# Substitutions in a minibinder against an Enterococcus effector binding protein

The target is an integron-associated effector binding protein domain-containing protein from Enterococcus, and the chain used here may be just one domain of it.

Target sequence: MLKIVEREAQTVYGWITTLQSTNSPEELAEISKQKMRAKEAYASKVEGDLLAVNAVIDGDQCYLVGNTDSAETRPSVFELPTGSYACFELSYTDQVELDQLIGQSYGELMQNDTYQIAGNFNLEEYTGVGKVSFYAPVKKKAE

The site combines two helical stretches with nearby strands and loops. One stretch of the target presents P25, E26, L28 and I31, and the other runs from V96 to Q111 and includes Y106, G107 and M110. Strand residues such as V56 and I117 add hydrophobic surface, while the loops at S21 to S24 and D58 to D60 are polar.

The binder is a 64-residue minibinder with three helices.

Starting sequence: MTEAVRRLMQALIDQFPKWSPMALVYGFKSVLRLSGVEGIEEIAEEFHRQLRERIEELRRAARQ

This is the structural model for those sequences.
Amino acid sequence: MLKIVEREAQTVYGWITTLQSTNSPEELAEISKQKMRAKEAYASKVEGDLLAVNAVIDGDQCYLVGNTDSAETRPSVFELPTGSYACFELSYTDQVELDQLIGQSYGELMQNDTYQIAGNFNLEEYTGVGKVSFYAPVKKKAE
Amino acid sequence: MTEAVRRLMQALIDQFPKWSPMALVYGFKSVLRLSGVEGIEEIAEEFHRQLRERIEELRRAARQ
Repeated sequence: MLKIVEREAQTVYGWITTLQSTNSPEELAEISKQKMRAKEAYASKVEGDLLAVNAVIDGDQCYLVGNTDSAETRPSVFELPTGSYACFELSYTDQVELDQLIGQSYGELMQNDTYQIAGNFNLEEYTGVGKVSFYAPVKKKAE
Repeated sequence: MTEAVRRLMQALIDQFPKWSPMALVYGFKSVLRLSGVEGIEEIAEEFHRQLRERIEELRRAARQ
């Protein structure tokens, strides 16, 4: 059964990286490196919660890493809307594995008869060493 | 490749920009793997090509 949770609106304050576009499987590993380095840079400056938002902005894949505390030093914002989210609890050992598991989560969503993706973003909420709660916005499919 | 795979590709390409390029590629490969499809890497190469065309279409549209 697909796990659905209701979330209240939240604002993430952080730093954005524009991820490179890829036209080949080899370039996916480079995108994973960009994501890993963005999170490492964040963690070197901020202790505590780490949230990462993947969003497509003006055709570009963007990766915002931050938390819910506002700060002038984290000037980029993403507003997570109130609504229904599919939630996947993922355990991983490296970034490539994590990105594959996220894709697998979308694969499960693609095959779901009740829910469909309802937005141009997703959320990685890091909950511990090698653990993330992955959220994708969803809505019920029309009949 | 089969017609069913081709239809899936098009349906997924149409999800951009709702889905990120990475999510689309890994999601597509996951569905193929679970369905027992052979030659996934070759099919993924074609998917990358079609996704690139979709991204460029949207970028051209945004510039206008």

Every complex described here is a computed model, and every binding outcome is a prediction drawn from those models, not a measurement. Each mutant is made from the best design so far, called the template, and is compared with it. Substitutions always refer to the binder.

1. L12Y+F16N is predicted to weaken binding. Both positions lie in the binder's first helix, where one gains a phenol ring and the other trades a phenyl ring for a small amide. Neither the starting design nor this mutant can be placed reliably on the target, so there are no contacts to explain the result.

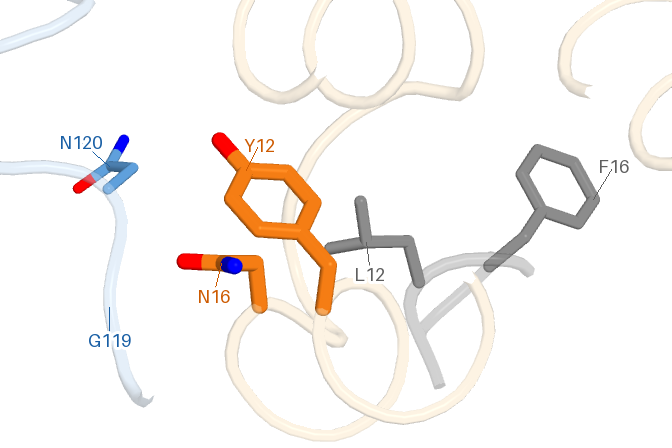
L12Y+F16N near target G119 and N120, with the old binder laid onto the new pose, old side chains in gray, new ones in orange and target residues in blue. Only one of the repeated predictions is pictured each time, with dashes for its possible hydrogen bonds; a bond that most other predictions lack is treated as absent in the text.

2. F16L+H48T is also predicted to bind more weakly. It removes one ring from the first helix and another from the third. The way the binder docks remains uncertain, and the loss cannot be assigned to either substitution.

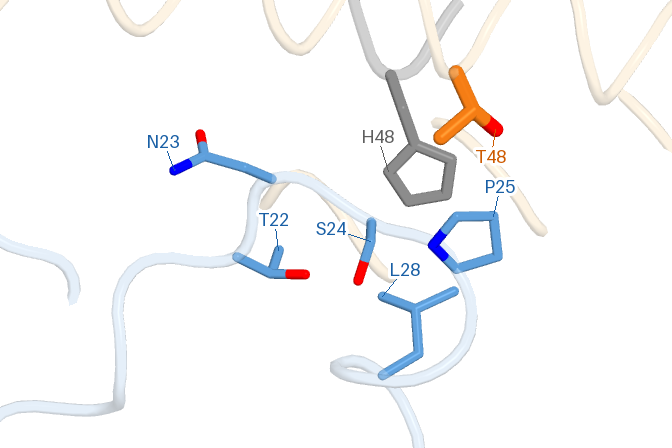
H48T with target T22, N23, S24, P25 and L28.

3. With S20N+F28H, binding is again predicted to weaken, and the starting design stays the template. Binder position 20 is in the loop after the first helix, and position 28 is in the second helix. A polar histidine in place of phenylalanine might disturb the binder's own packing, but without a trustworthy complex that is conjecture.

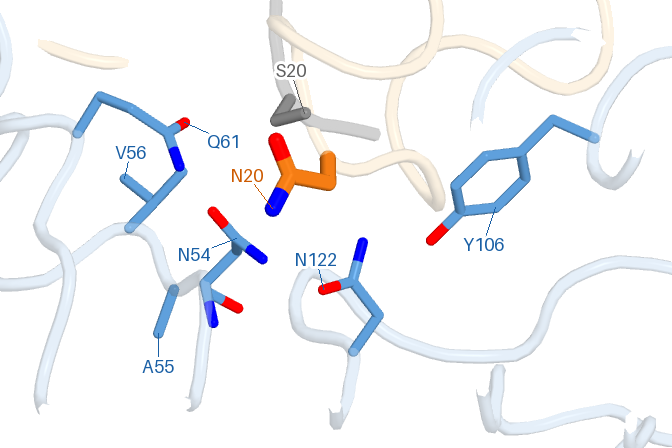
S20N among target residues including V56, Q61 and Y106.

4. L12F is predicted to strengthen binding greatly, and this mutant becomes the template. The binder now takes up a well-defined position, with F12 of its first helix resting against target M110. Aromatic rings pair well with the flexible, polarizable side chain of methionine, so this contact plausibly anchors the helix. Tyrosine did not do the same in mutant 1, though either its hydroxyl or the accompanying F16N could be responsible.

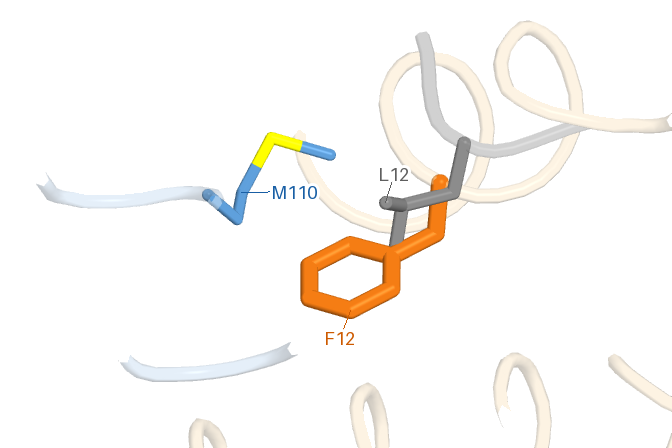
L12F beside target M110.

5. The V25Y+S35R mutant is predicted to bind more tightly, and both of these second-helix substitutions are carried forward. Valine reached only target L28, whereas tyrosine spans L28 and P25, whose ring is a good partner for an aromatic face. Binder S35 had no persistent contact, and arginine just grazes target Q111. Elsewhere, binder H48 gains a hydrogen bond to target T22 as binder P21 loses its contact with that residue. The tyrosine looks the likelier contributor, but it is not tested alone.

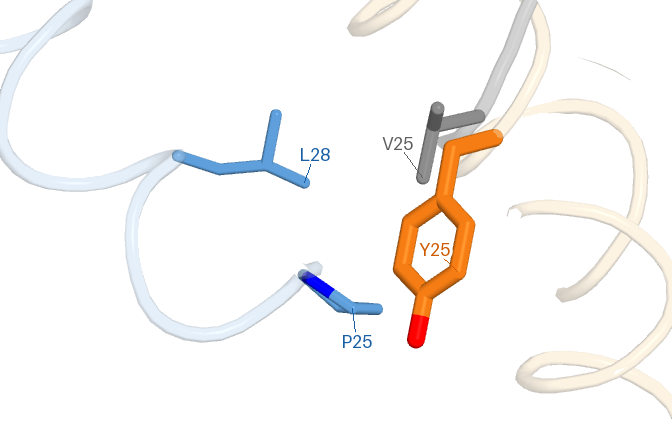
V25Y with target P25 and L28.

6. R59K leaves predicted binding about the same, so the template keeps its arginine. From the third helix, R59 forms a salt bridge with target D60 and a hydrogen bond to the backbone of G59. Lysine preserves the salt bridge and simply lies against G59, which suggests that the backbone hydrogen bond adds little.

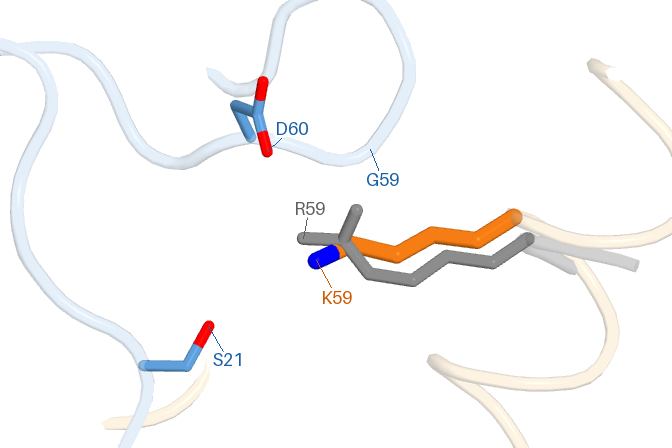
R59K with target S21, G59 and D60.

7. K18R+L24Q is predicted to make no real difference to binding and is not retained. In the binder's loop, position 18 stays positive while its contact shifts from target I117 to G119, and binder L58 picks up a contact with target G59. Position 24, in the second helix, does not consistently meet the target as either leucine or glutamine.

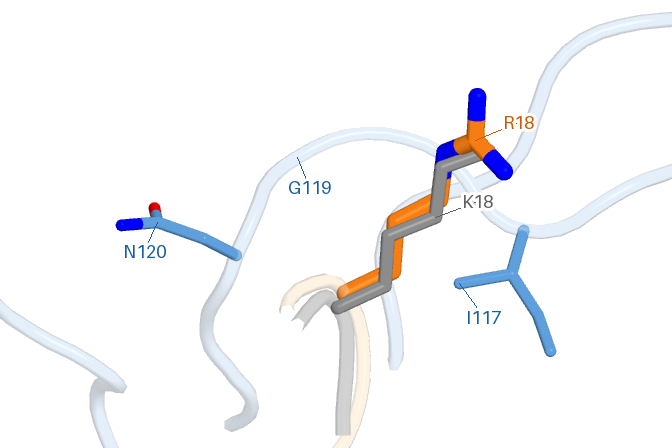
K18R near target I117, G119 and N120.

8. F12T+M22R is predicted to weaken binding severely. In the template, F12 covers target G107 and M110, while M22 in the second helix fits against target L28, I31 and D99. The mutant no longer docks in any dependable way. Threonine is probably too small to replace the ring, and arginine brings a charge to a partly hydrophobic patch, even with D99 nearby. Either could account for the loss.

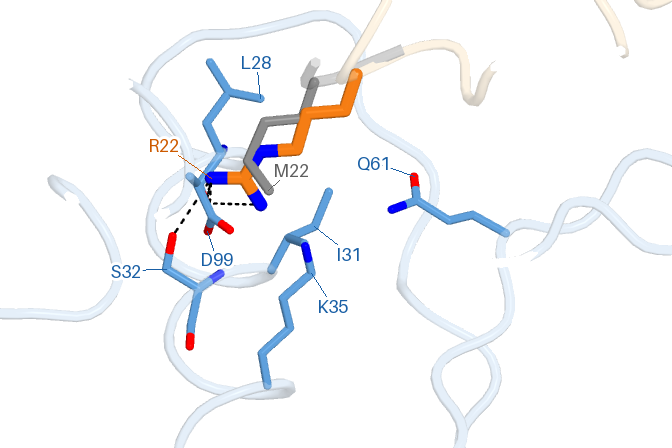
M22R among target residues including L28, I31, K35 and D99.

9. Q15K+M22F is likewise predicted to bind far more weakly. Binder Q15, in the first helix, had been lying against target M110, and M22 against L28, I31 and D99, but the mutant's placement is too uncertain to read. Both replacements of M22 thus accompany a large loss, which hints that this patch needs a flexible, uncharged side chain. Each came with a second substitution, however, so the case is unproven.

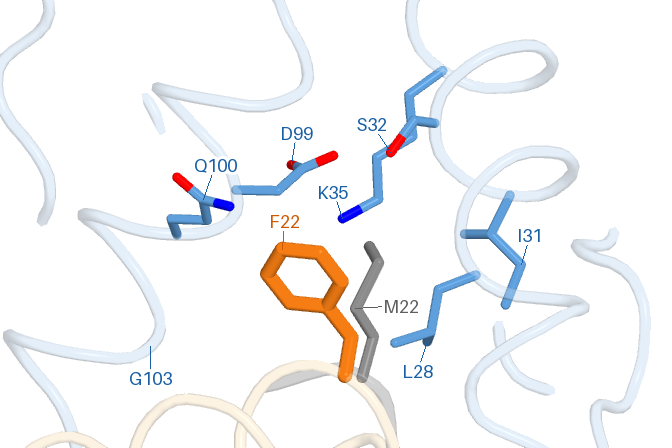
M22F with target residues including L28, I31, D99 and G103.

10. For R35K+R52H, predicted binding is essentially unchanged, and the template stands. Lysine at binder position 35 brushes target Q111 much as arginine did. In the third helix, R52 had donated a hydrogen bond to the backbone of target T22 and leaned on N23, while histidine only skims them. Those arginine contacts appear to be dispensable.

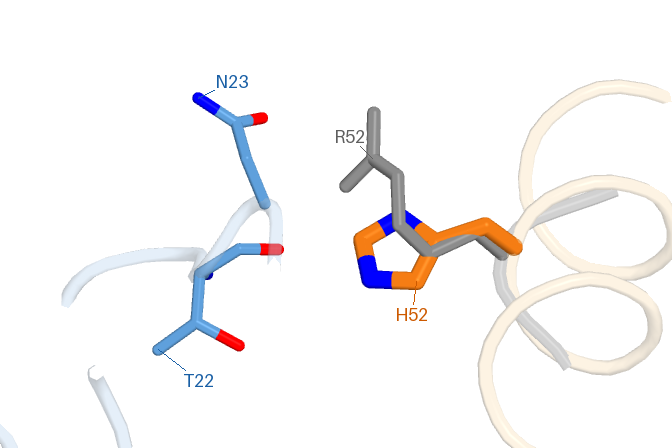
R52H beside target T22 and N23.

11. W19V is predicted to strengthen binding and enters the template. Although much smaller than tryptophan, valine at this loop position still meets target Y106 and I117. The gains appear in its neighbours: binder Q15 now reaches I117, and binder K18 forms a hydrogen bond to the I117 backbone. A reasonable inference is that the bulky indole kept this part of the binder from settling against the target strand.

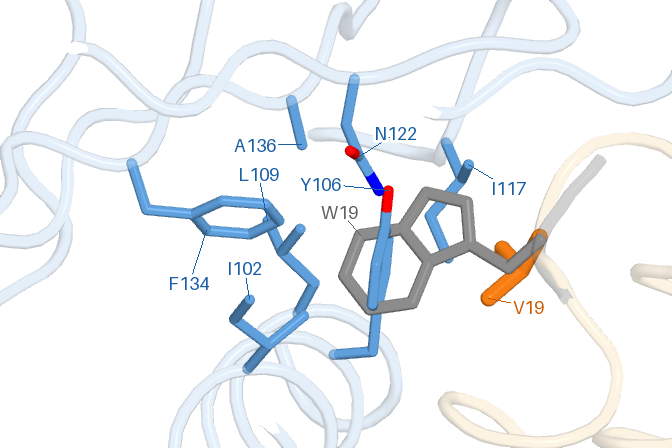
W19V among target residues including I102, Y106, L109 and I117.

12. V19F+Y25I is predicted to bind more weakly than the new template. Phenylalanine touches target M110 as well as Y106 and I117, but binder Q15 loses its contact with I117 and binder K18 loses its hydrogen bond there. This fits the idea that a large ring at position 19 gets in its neighbours' way. Isoleucine at 25 also gives up target P25, keeping only L28, so both substitutions may share the cost.

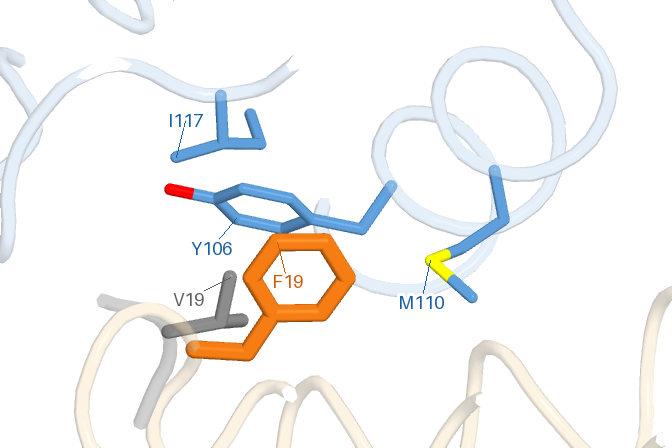
V19F with target Y106, M110 and I117.

13. Q15F+P17T has little effect on predicted binding and is set aside. Phenylalanine meets target M110 and I117, as glutamine did. In the loop, proline had rested on target V56, whereas threonine makes only glancing contact with V56 and N120. Binder R35 gains a hydrogen bond to target Q111 while binder K18 loses its bond to the I117 backbone, so small gains and losses may cancel.

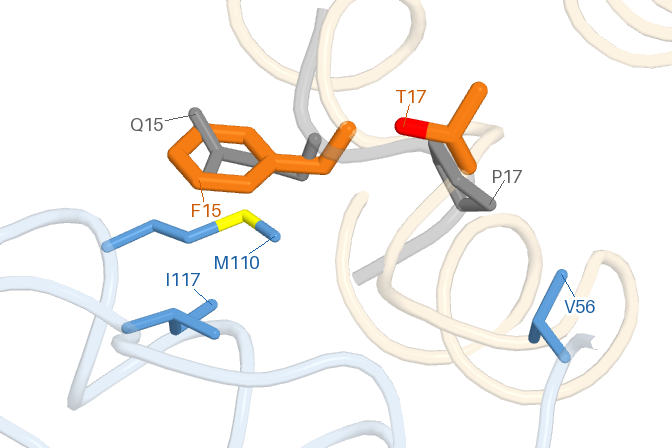
Q15F+P17T with target V56, M110 and I117.

14. The K18L mutant is predicted to bind about as tightly as the template, which keeps lysine. K18 lies along target I117, A118 and G119 and hydrogen bonds to the I117 backbone. Leucine loses the bond but contacts I117, G119 and N120. Either packing compensates or the bond is worth little, a reason not to credit it alone for the predicted gain in mutant 11.

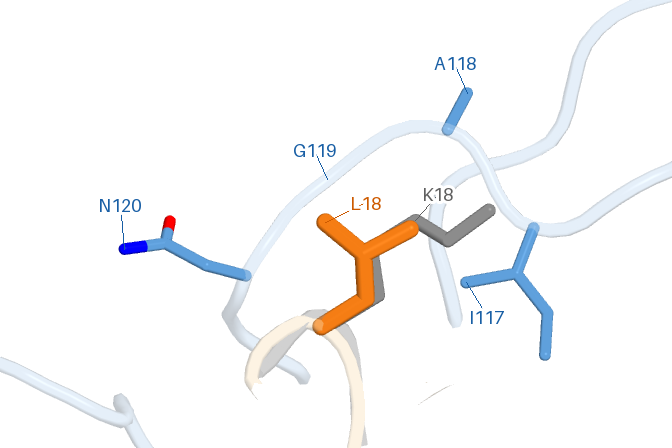
K18L alongside target I117, A118, G119 and N120.

15. R59L is predicted neither to strengthen nor to weaken binding appreciably, and arginine stays. Leucine gives up the salt bridge to target D60, along with the hydrogen bond and packing at G59, and finds no lasting contact in return. The contacts do not explain this indifference. Perhaps these polar interactions only just repay the cost of taking the groups out of water.

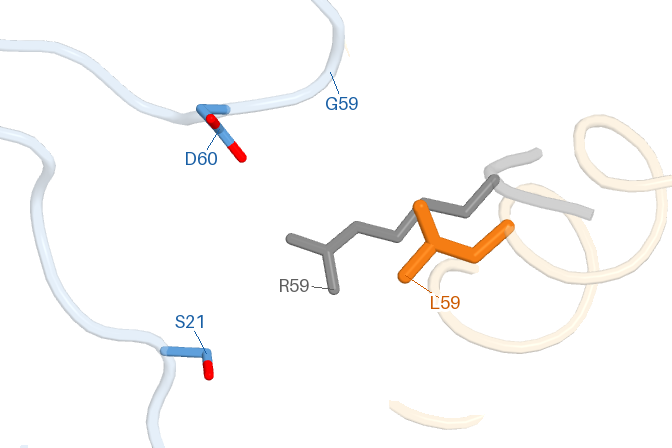
R59L near target S21, G59 and D60.

16. F16A+R52M is predicted to strengthen binding, and the pair is carried forward. Locally, both positions lose contact. Binder F16 had rested on target V56, which alanine hardly reaches, and R52 had hydrogen bonded to target N23, whereas methionine only grazes T22. Farther along the third helix, however, binder I55 now meets target G59 and binder A62 meets target D58. The substitutions may let that helix sit better on the target loop, though their effects cannot be separated. Asparagine and leucine at 16 accompanied losses in other combinations, so smaller is not a general rule there.

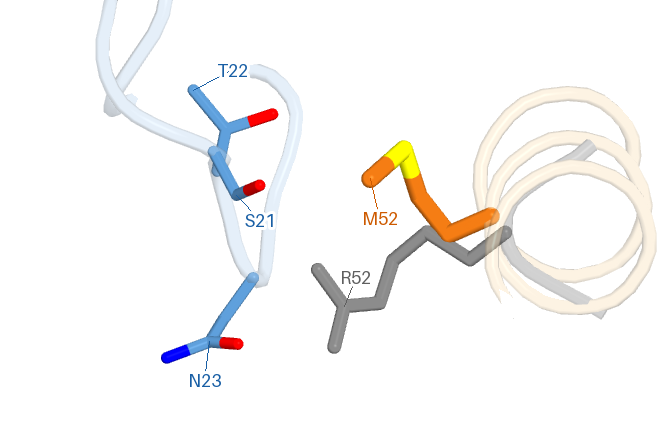
R52M with target S21, T22 and N23.

17. R59K, made on this newer template, again leaves predicted binding about where it was and is not adopted. Binder R59 now has a hydrogen bond to target S21 as well. Lysine retains that bond, the packing at G59 and the salt bridge to D60, losing only the bond to the G59 backbone. As in mutants 6 and 15, the position seems tolerant.

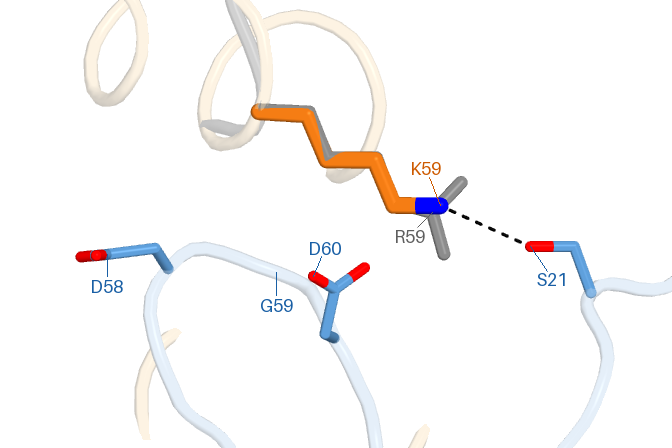
R59K with target S21, D58, G59 and D60.

18. E45Y produces no clear change in predicted binding, so the template is kept. In the third helix, binder E45 sits close to target E26, placing like charges together. Tyrosine removes that pairing, hydrogen bonds to E26 and lies against P25. These contacts look more favorable and do not explain the flat result, although water may already screen much of the repulsion.

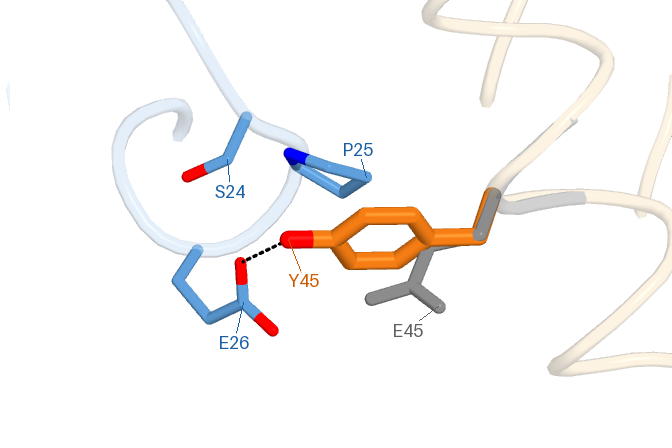
E45Y beside target S24, P25 and E26.

The best design overall is mutant 16, which carries L12F+F16A+W19V+V25Y+S35R+R52M. It is predicted to bind far more tightly than the starting design, and its interface is modelled with confidence.

Final sequence: MTEAVRRLMQAFIDQAPKVSPMALYYGFKSVLRLRGVEGIEEIAEEFHRQLMERIEELRRAARQ

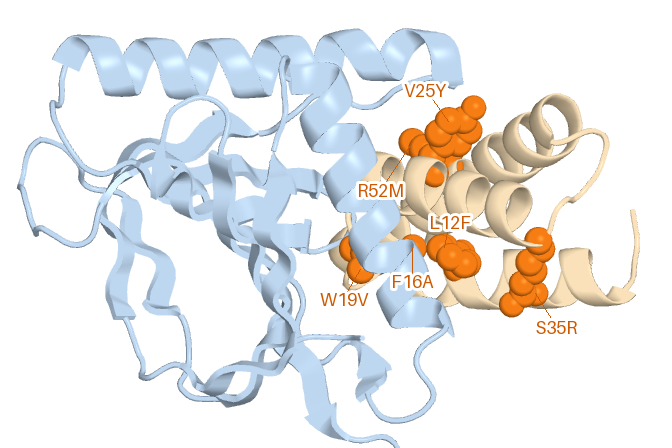
The whole final complex, with the target in pale blue, the binder in pale orange and the side chains that differ from the start as orange spheres.

Against this target, the predictions favor hydrophobic side chains sized to fit the surface around target Y106, G107, M110 and I117. The firmest evidence comes from single substitutions: phenylalanine at binder position 12, over G107 and M110, and a compact valine at 19, against Y106 and I117. On the target's other helical stretch, the models favor a flexible methionine at binder position 22, against L28 and I31, and a tyrosine at 25 that spans P25 and L28. Those two preferences rest on paired substitutions, as does the support for binder A16, R35 and M52.

Binder A23, Y26, S30 and V31 extend the modelled interface along the target helices but are never varied, while binder H48, I55 and A62 meet the target loops. Polar contacts from binder positions 18 and 59 appear negotiable, and relieving the like-charge pairing at 45 brings no clear predicted gain. The predictions argue against a bulky aromatic at 19 and, less directly, against a small polar residue at 12, a charged or rigid aromatic residue at 22, and a side chain at 25 too short to reach target P25.